Engineer: The target is a DUF910 family protein from Lactobacillales: METLYDVQQLFKQFGMYIYVGARIYDIELMMIELKKLYEGQLVDRDTYLQARHILQREHRIEESRGKQKGID

The starting nanobody is: QVQLQESGGGLVQAGGSLRLSCAASGRNFTILDAGWYRQAPGKEREFVATIRLLGTTNYADSVKGRFTISRDNAKNTVYLQMNSLKPEDTAVYYCAALVVYLIGLSYVGPGDEYWGQGTQVTVSS

Backbone model:
Amino acid sequence: METLYDVQQLFKQFGMYIYVGARIYDIELMMIELKKLYEGQLVDRDTYLQARHILQREHRIEESRGKQKGID
Amino acid sequence: QVQLQESGGGLVQAGGSLRLSCAASGRNFTILDAGWYRQAPGKEREFVATIRLLGTTNYADSVKGRFTISRDNAKNTVYLQMNSLKPEDTAVYYCAALVVYLIGLSYVGPGDEYWGQGTQVTVSS
Repeated sequence: METLYDVQQLFKQFGMYIYVGARIYDIELMMIELKKLYEGQLVDRDTYLQARHILQREHRIEESRGKQKGID
Repeated sequence: QVQLQESGGGLVQAGGSLRLSCAASGRNFTILDAGWYRQAPGKEREFVATIRLLGTTNYADSVKGRFTISRDNAKNTVYLQMNSLKPEDTAVYYCAALVVYLIGLSYVGPGDEYWGQGTQVTVSS
């Protein structure tokens, strides 16, 4: 598991589609839902940690884009 | 439909404190961003503070260091702790939130913006 796409495919396995029209919100919602899946024992620790790392990386990138570009 | 209800306003002496609450009610929703805005008589509504889903905050310069926004996602509630209150803080305080709905297990956008009816804060000398 290496990309945001891979994390999205993980959620799709549970019938979960996270699309609200802005990438920063999609990432933040995925971080919330990933923790719920882990706490509910629906994903193992290794899957959780890999997906969390990807989401944290992508979140930092999106936050940096907002600062650099000043774009909505 | 989601409804926002503010509470915790009132009359307080200068230098005092109040804690405002904004409770969101409805079914199958999540608050993305939330904030507090205020409007004094004869003035335009002004930004006070915002908080994002994961807790990042932003404040108007006039309230930095005195006000703290927070949220409890399990309760769908947003708070504004107001310390060192001044007469110029007198206003009606409004909660606003960007809300997204769930259909089944999925989030579907774009989100919708909701506003509360406001709560009066009066700071006397």

How does it sit?

Analyst: All structures and binding effects here are predicted by computation rather than measured. Numbering is sequential along each chain. In CDR3, Tyr107 and Gly109 pair backbones with the target loop at Tyr17 and Tyr19. CDR1 covers the target's helical Tyr25. In CDR2, Arg52 forms salt bridges with target Glu28 and Glu63, while Leu53 and Leu54 lie against the helix bearing target Ile32.

Engineer: What does L105G do in CDR3?

Analyst: It scores level with the start, which remains the baseline. Leucine rests on target Met16, whereas glycine only grazes it, so that packing seems dispensable.

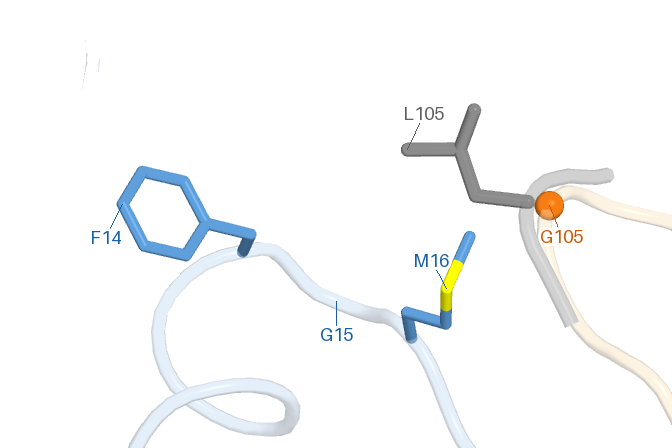
L105G near target Phe14, Gly15 and Met16, with the old side chain gray, the new residue orange and the target blue. These views use one predicted model apiece and draw its polar contacts as dashes; some don't hold up in repeat predictions, and the text doesn't count them.

Engineer: And S106M/Y107I, just along the loop?

Analyst: The pair is predicted to bind far worse. Methionine loses serine's hydrogen bonds to the backbone of target Gly15 and Tyr17. Isoleucine keeps the backbone pairing but gives up tyrosine's contacts with target Ile18 and Glu33. Either mutation could be responsible.

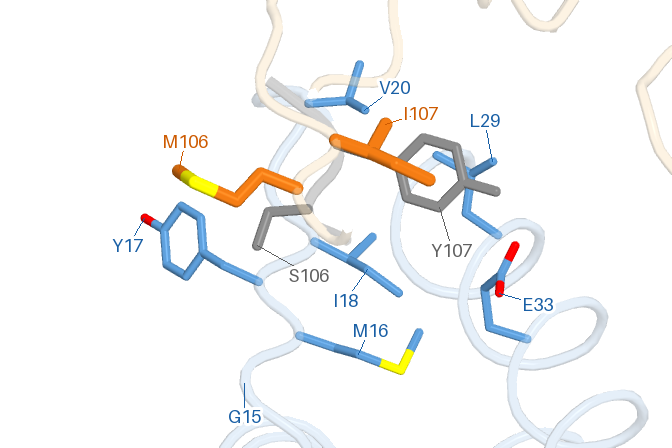
S106M/Y107I with target Gly15, Tyr17, Leu29 and Glu33.

Engineer: What about D33F/Y107L?

Analyst: It is predicted to weaken binding. In CDR1, phenylalanine still contacts target Tyr25 but lacks aspartate's hydrogen bond to it. Leucine likewise reaches target Glu33 without bonding to it. This round cannot separate the two losses.

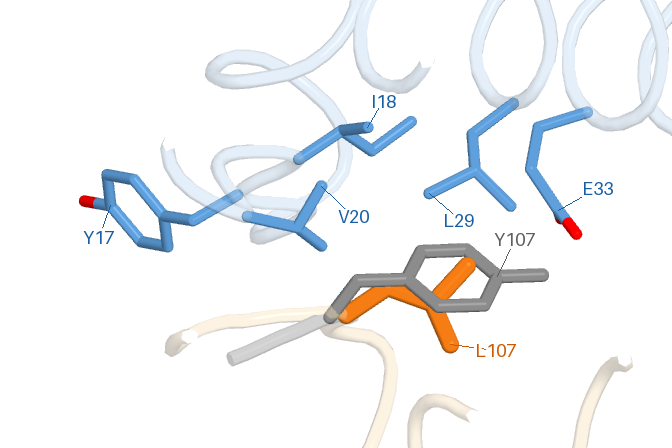
Y107L with target Ile18, Leu29 and Glu33.

Engineer: And Y107V alone?

Analyst: That scores below the baseline. Valine preserves the backbone pairing and touches target Leu29, but no longer reaches Ile18 or Glu33. Tyrosine's length and hydroxyl probably matter because they link the target's loop and helix.

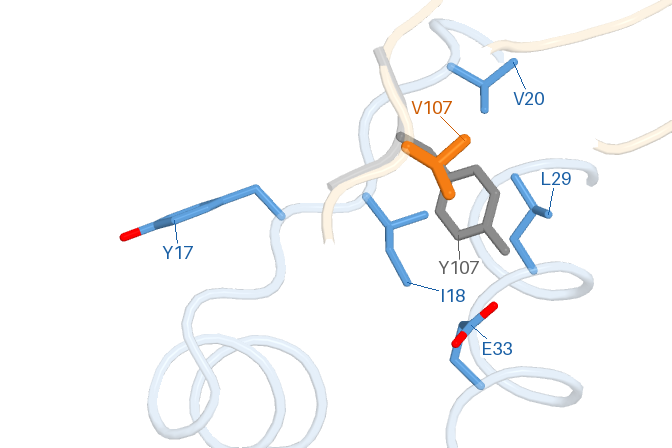
Y107V with target Ile18, Leu29 and Glu33.

Engineer: How does T56V/L98I fare?

Analyst: Predicted binding is about unchanged, so the baseline stays. In CDR2, valine drops threonine's faint contact with target Glu63. In CDR3, isoleucine only skims target Tyr25, where leucine sits snugly. Both seem tolerable here.

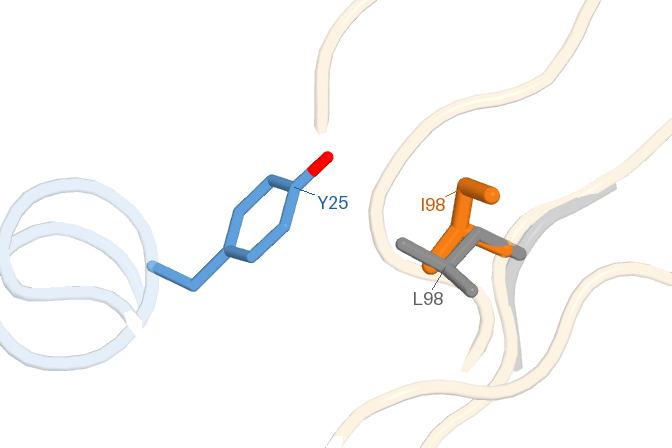
L98I beside target Tyr25.

Engineer: What happens with S106Y/Y107V?

Analyst: It is predicted to diminish binding sharply. Serine's hydrogen bonds to the target loop disappear, as do the side-chain contacts of binder residue 107. Since Y107V alone costs less, replacing the small serine appears to add harm.

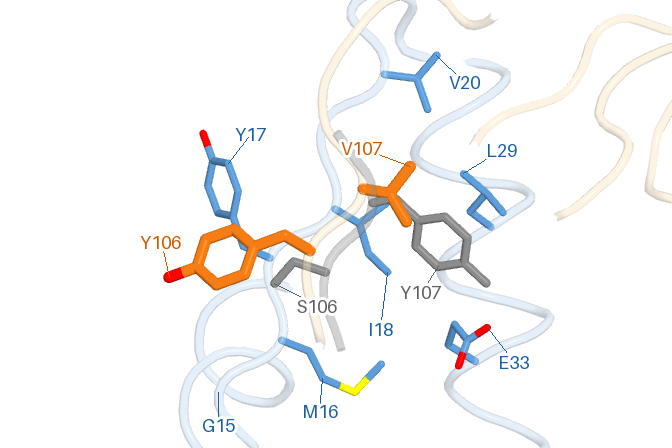
S106Y/Y107V with target Gly15, Tyr17, Leu29 and Glu33.

Engineer: What about L32P in CDR1?

Analyst: It is predicted to bind better and becomes the baseline. Proline keeps leucine's contact with target Tyr25 and loses the one with Leu29. The contacts don't explain the gain, though proline's rigidity may steady the loop.

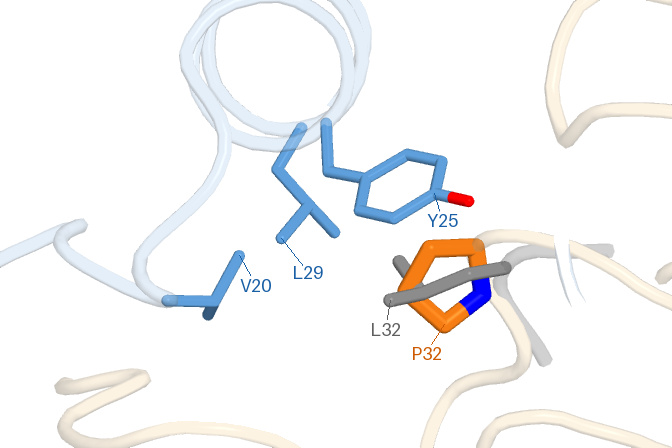
L32P with target Val20, Tyr25 and Leu29.

Engineer: And L54F/S106D on that baseline?

Analyst: This round scores far below it. Phenylalanine meets target Glu28, Met31 and Ile32, just as leucine does. Aspartate keeps the bond to target Tyr17 but loses the one to Gly15. Extra bulk or a charge beside the target backbone could be at fault, but neither is isolated.

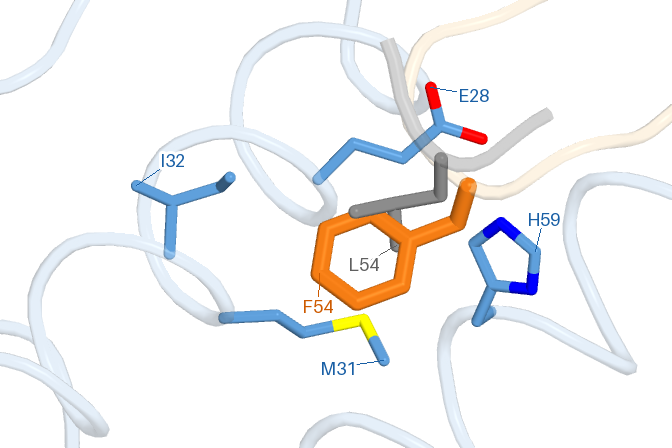
L54F with target Glu28, Met31, Ile32 and His59.

Engineer: What does L105G do with binder Pro32 present?

Analyst: Again, predicted binding hardly moves, and the mutation is not kept. Packing against target Met16 dwindles to a light touch at no apparent cost.

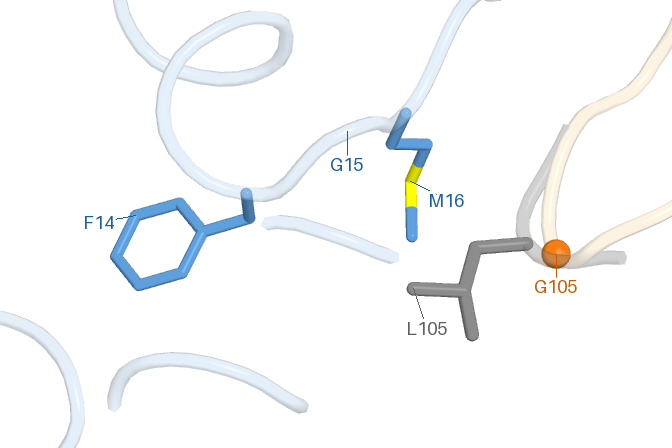
L105G near target Phe14, Gly15 and Met16.

Engineer: How about R52Y/A97Y?

Analyst: It is predicted to bind far worse, and no reliable placement emerges. Tyrosine cannot reproduce arginine's salt bridges to target Glu28 and Glu63. The other tyrosine adds bulk in CDR3, where alanine just brushes target Ile71. Either might disrupt the fit.

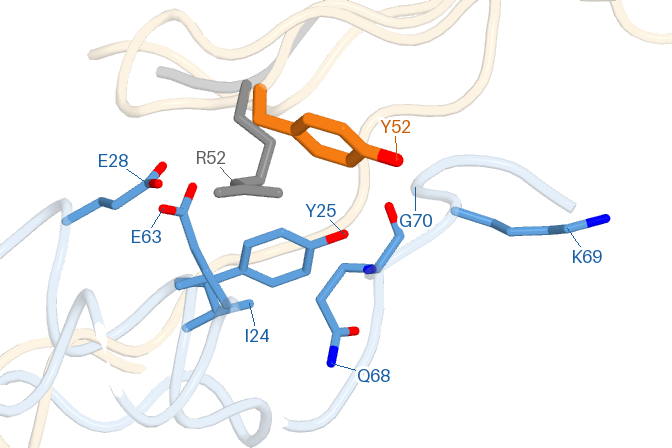
R52Y overlaid on the baseline's pose, near target Tyr25, Glu28 and Glu63.

Engineer: And T56Y/Y107K?

Analyst: That scores far below the baseline, with an uncertain binding arrangement. In the baseline, binder Thr56 hydrogen-bonds to target Glu63, and binder Tyr107 to target Glu33. Both donors are replaced, and lysine's positive charge apparently does not rescue the pair.

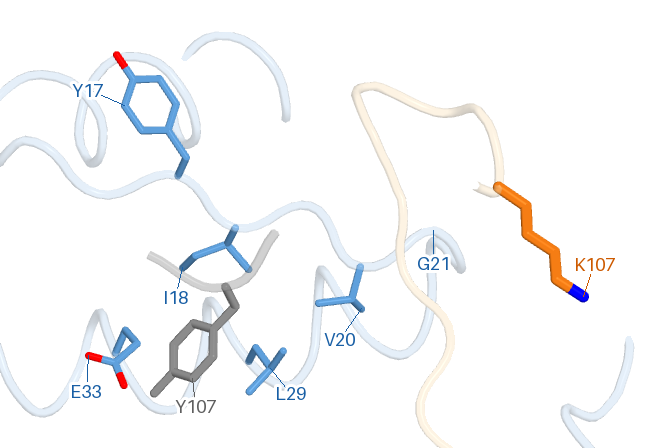
Y107K overlaid on the baseline's pose, near target Tyr17, Leu29 and Glu33.

Engineer: What does A97K do by itself?

Analyst: It is predicted to weaken binding greatly, leaving no trustworthy pose. Alanine's marginal contact with target Ile71 hardly explains this. A long, charged side chain may disturb the base of CDR3, and limited room there would also fit the round containing A97Y.

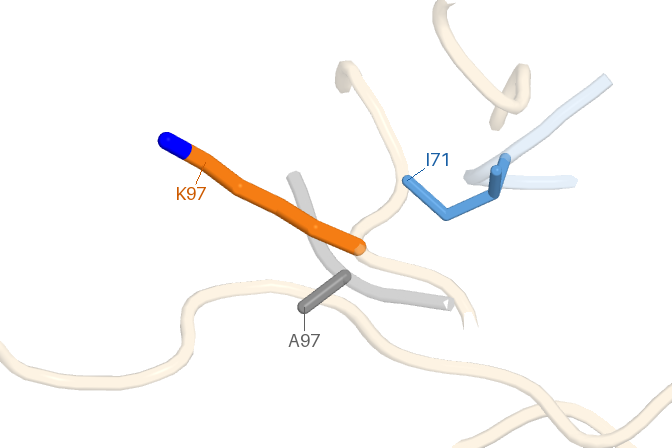
A97K overlaid on the baseline's pose, near target Ile71.

Engineer: What about D33L/L105G?

Analyst: The pair is predicted to strengthen binding, and both mutations carry forward. Binder Leu33 gives up the hydrogen bond to target Tyr25, stays against Tyr25 and Gly70, and adds Ile71. Glycine only skims the loop around target Met16. Because L105G alone is neutral on this baseline, D33L probably supplies the gain, plausibly by putting a nonpolar side chain against nonpolar neighbors.

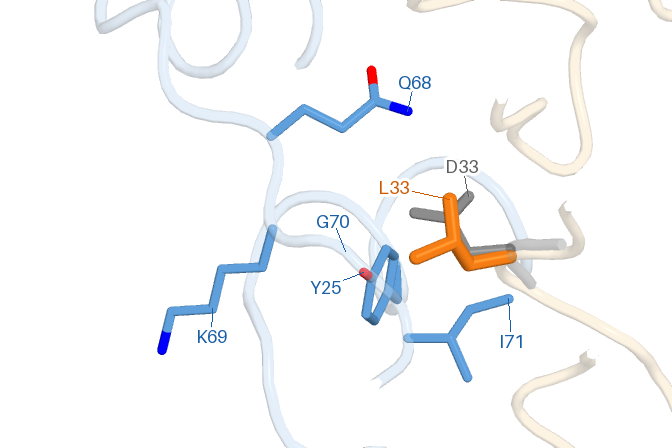
D33L with target Tyr25, Gly70 and Ile71.

Engineer: And G111P in CDR3?

Analyst: It is predicted to boost binding and joins the baseline. Glycine grazes target Val20, and proline grazes both Val20 and Tyr25. Elsewhere, binder Leu98 gains contact with target Ile71 and binder Val100 with target Leu29, while some packing on target Gly70 and Tyr17 goes. The benefit may come from shaping the loop.

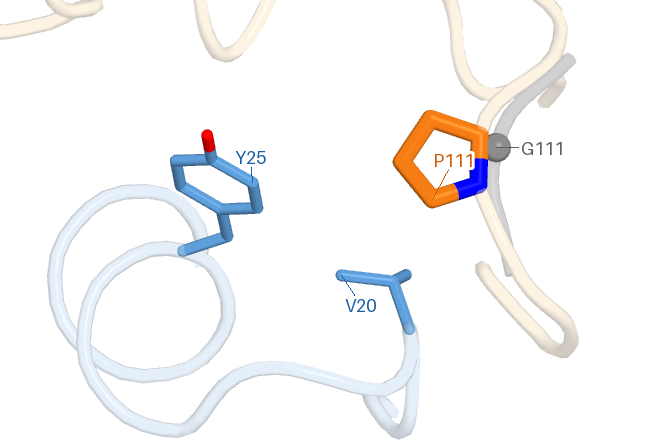
G111P near target Val20 and Tyr25.

Engineer: How does R52N fare?

Analyst: It is predicted to bind far worse. Arginine lies along target Ile24, Tyr25 and Glu28 and pairs its charge with Glu28 and Glu63. Asparagine offers only a hydrogen bond to Glu28, and neighboring CDR2 residues lose hydrogen bonds too. This acidic patch seems to need both reach and positive charge.

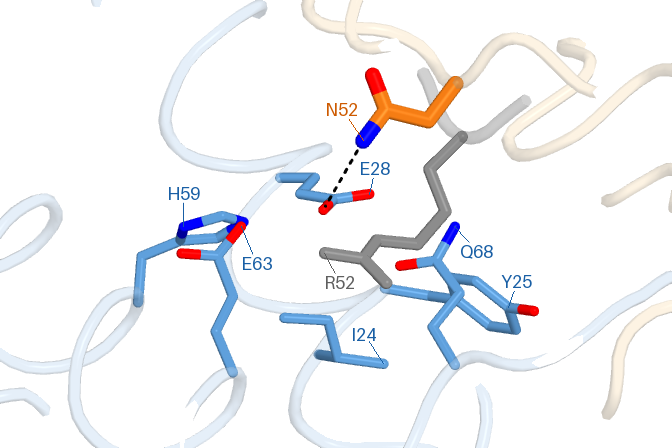
R52N with target Ile24, Tyr25, Glu28 and Glu63.

Engineer: What about P110K in CDR3?

Analyst: It scores about even with the baseline and is not adopted. Either residue only brushes target Val20. Binder Tyr107 loses its hydrogen bond to target Glu33, suggesting that this bond alone does not account for tyrosine's value.

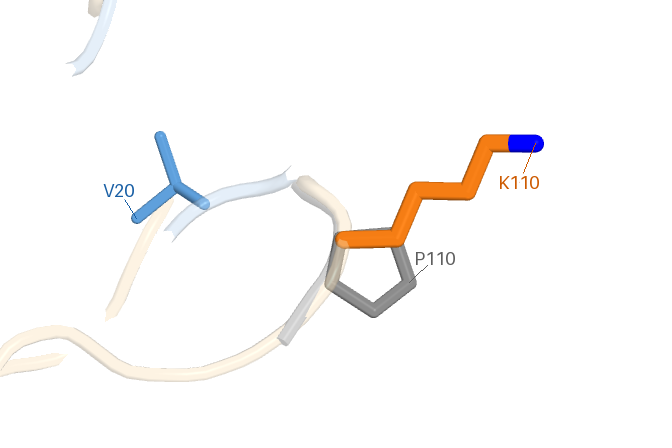
P110K beside target Val20.

Engineer: And P111N?

Analyst: That mutation is predicted to diminish binding. Asparagine turns proline's light contact into a hydrogen bond to the backbone of target Val20, but binder Val100 comes off target Leu29. Proline's restraint on the loop may be worth more than the new bond.

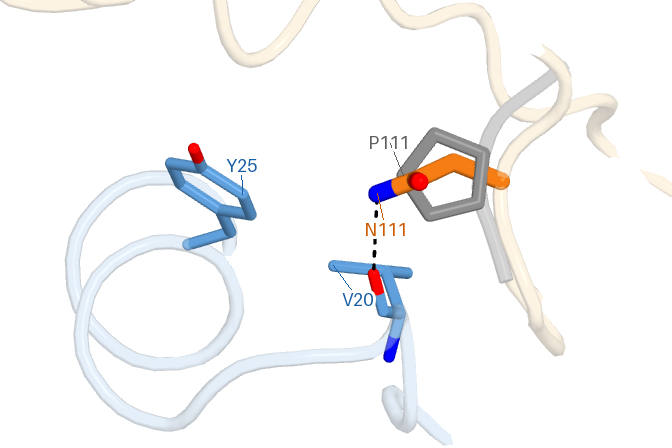
P111N near target Val20 and Tyr25.

Engineer: Which design is best overall?

Analyst: The one carrying L32P/D33L/L105G/G111P, which is predicted to bind far better than the start, with a confidently modelled interface: QVQLQESGGGLVQAGGSLRLSCAASGRNFTIPLAGWYRQAPGKEREFVATIRLLGTTNYADSVKGRFTISRDNAKNTVYLQMNSLKPEDTAVYYCAALVVYLIGGSYVGPPDEYWGQGTQVTVSS

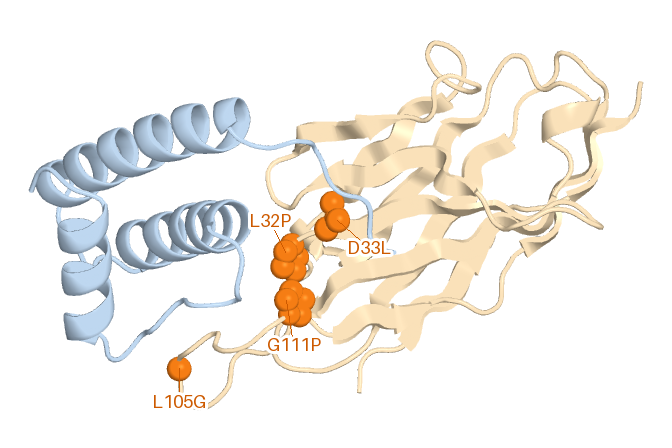
The whole complex, with the target pale blue, the binder pale orange and L32P/D33L/L105G/G111P as orange spheres.

Engineer: What does this target want from a binder?

Analyst: The predictions favor a long, positive Arg52 against target Glu28 and Glu63, with nonpolar Leu53 and Leu54 on the adjacent target helix. Along the target loop from Gly15 to Tyr19, they favor a small, hydrogen-bonding Ser106 and backbone pairing through binder Tyr107 and Gly109, with the tyrosine ring reaching target Leu29 and Glu33. Binder Leu33 and Leu98 provide nonpolar cover for target Tyr25 and Ile71, while framework Tyr37 and Arg45 hold the target's tail at Ile71 and Asp72.

Prolines are favored at binder positions 32 and 111, probably for loop shape, and positions 105 and 110 tolerate the mutations tried. The predictions argue against removing the charge at 52, enlarging 97 or 106, or trading the tyrosine at 107 for an aliphatic side chain.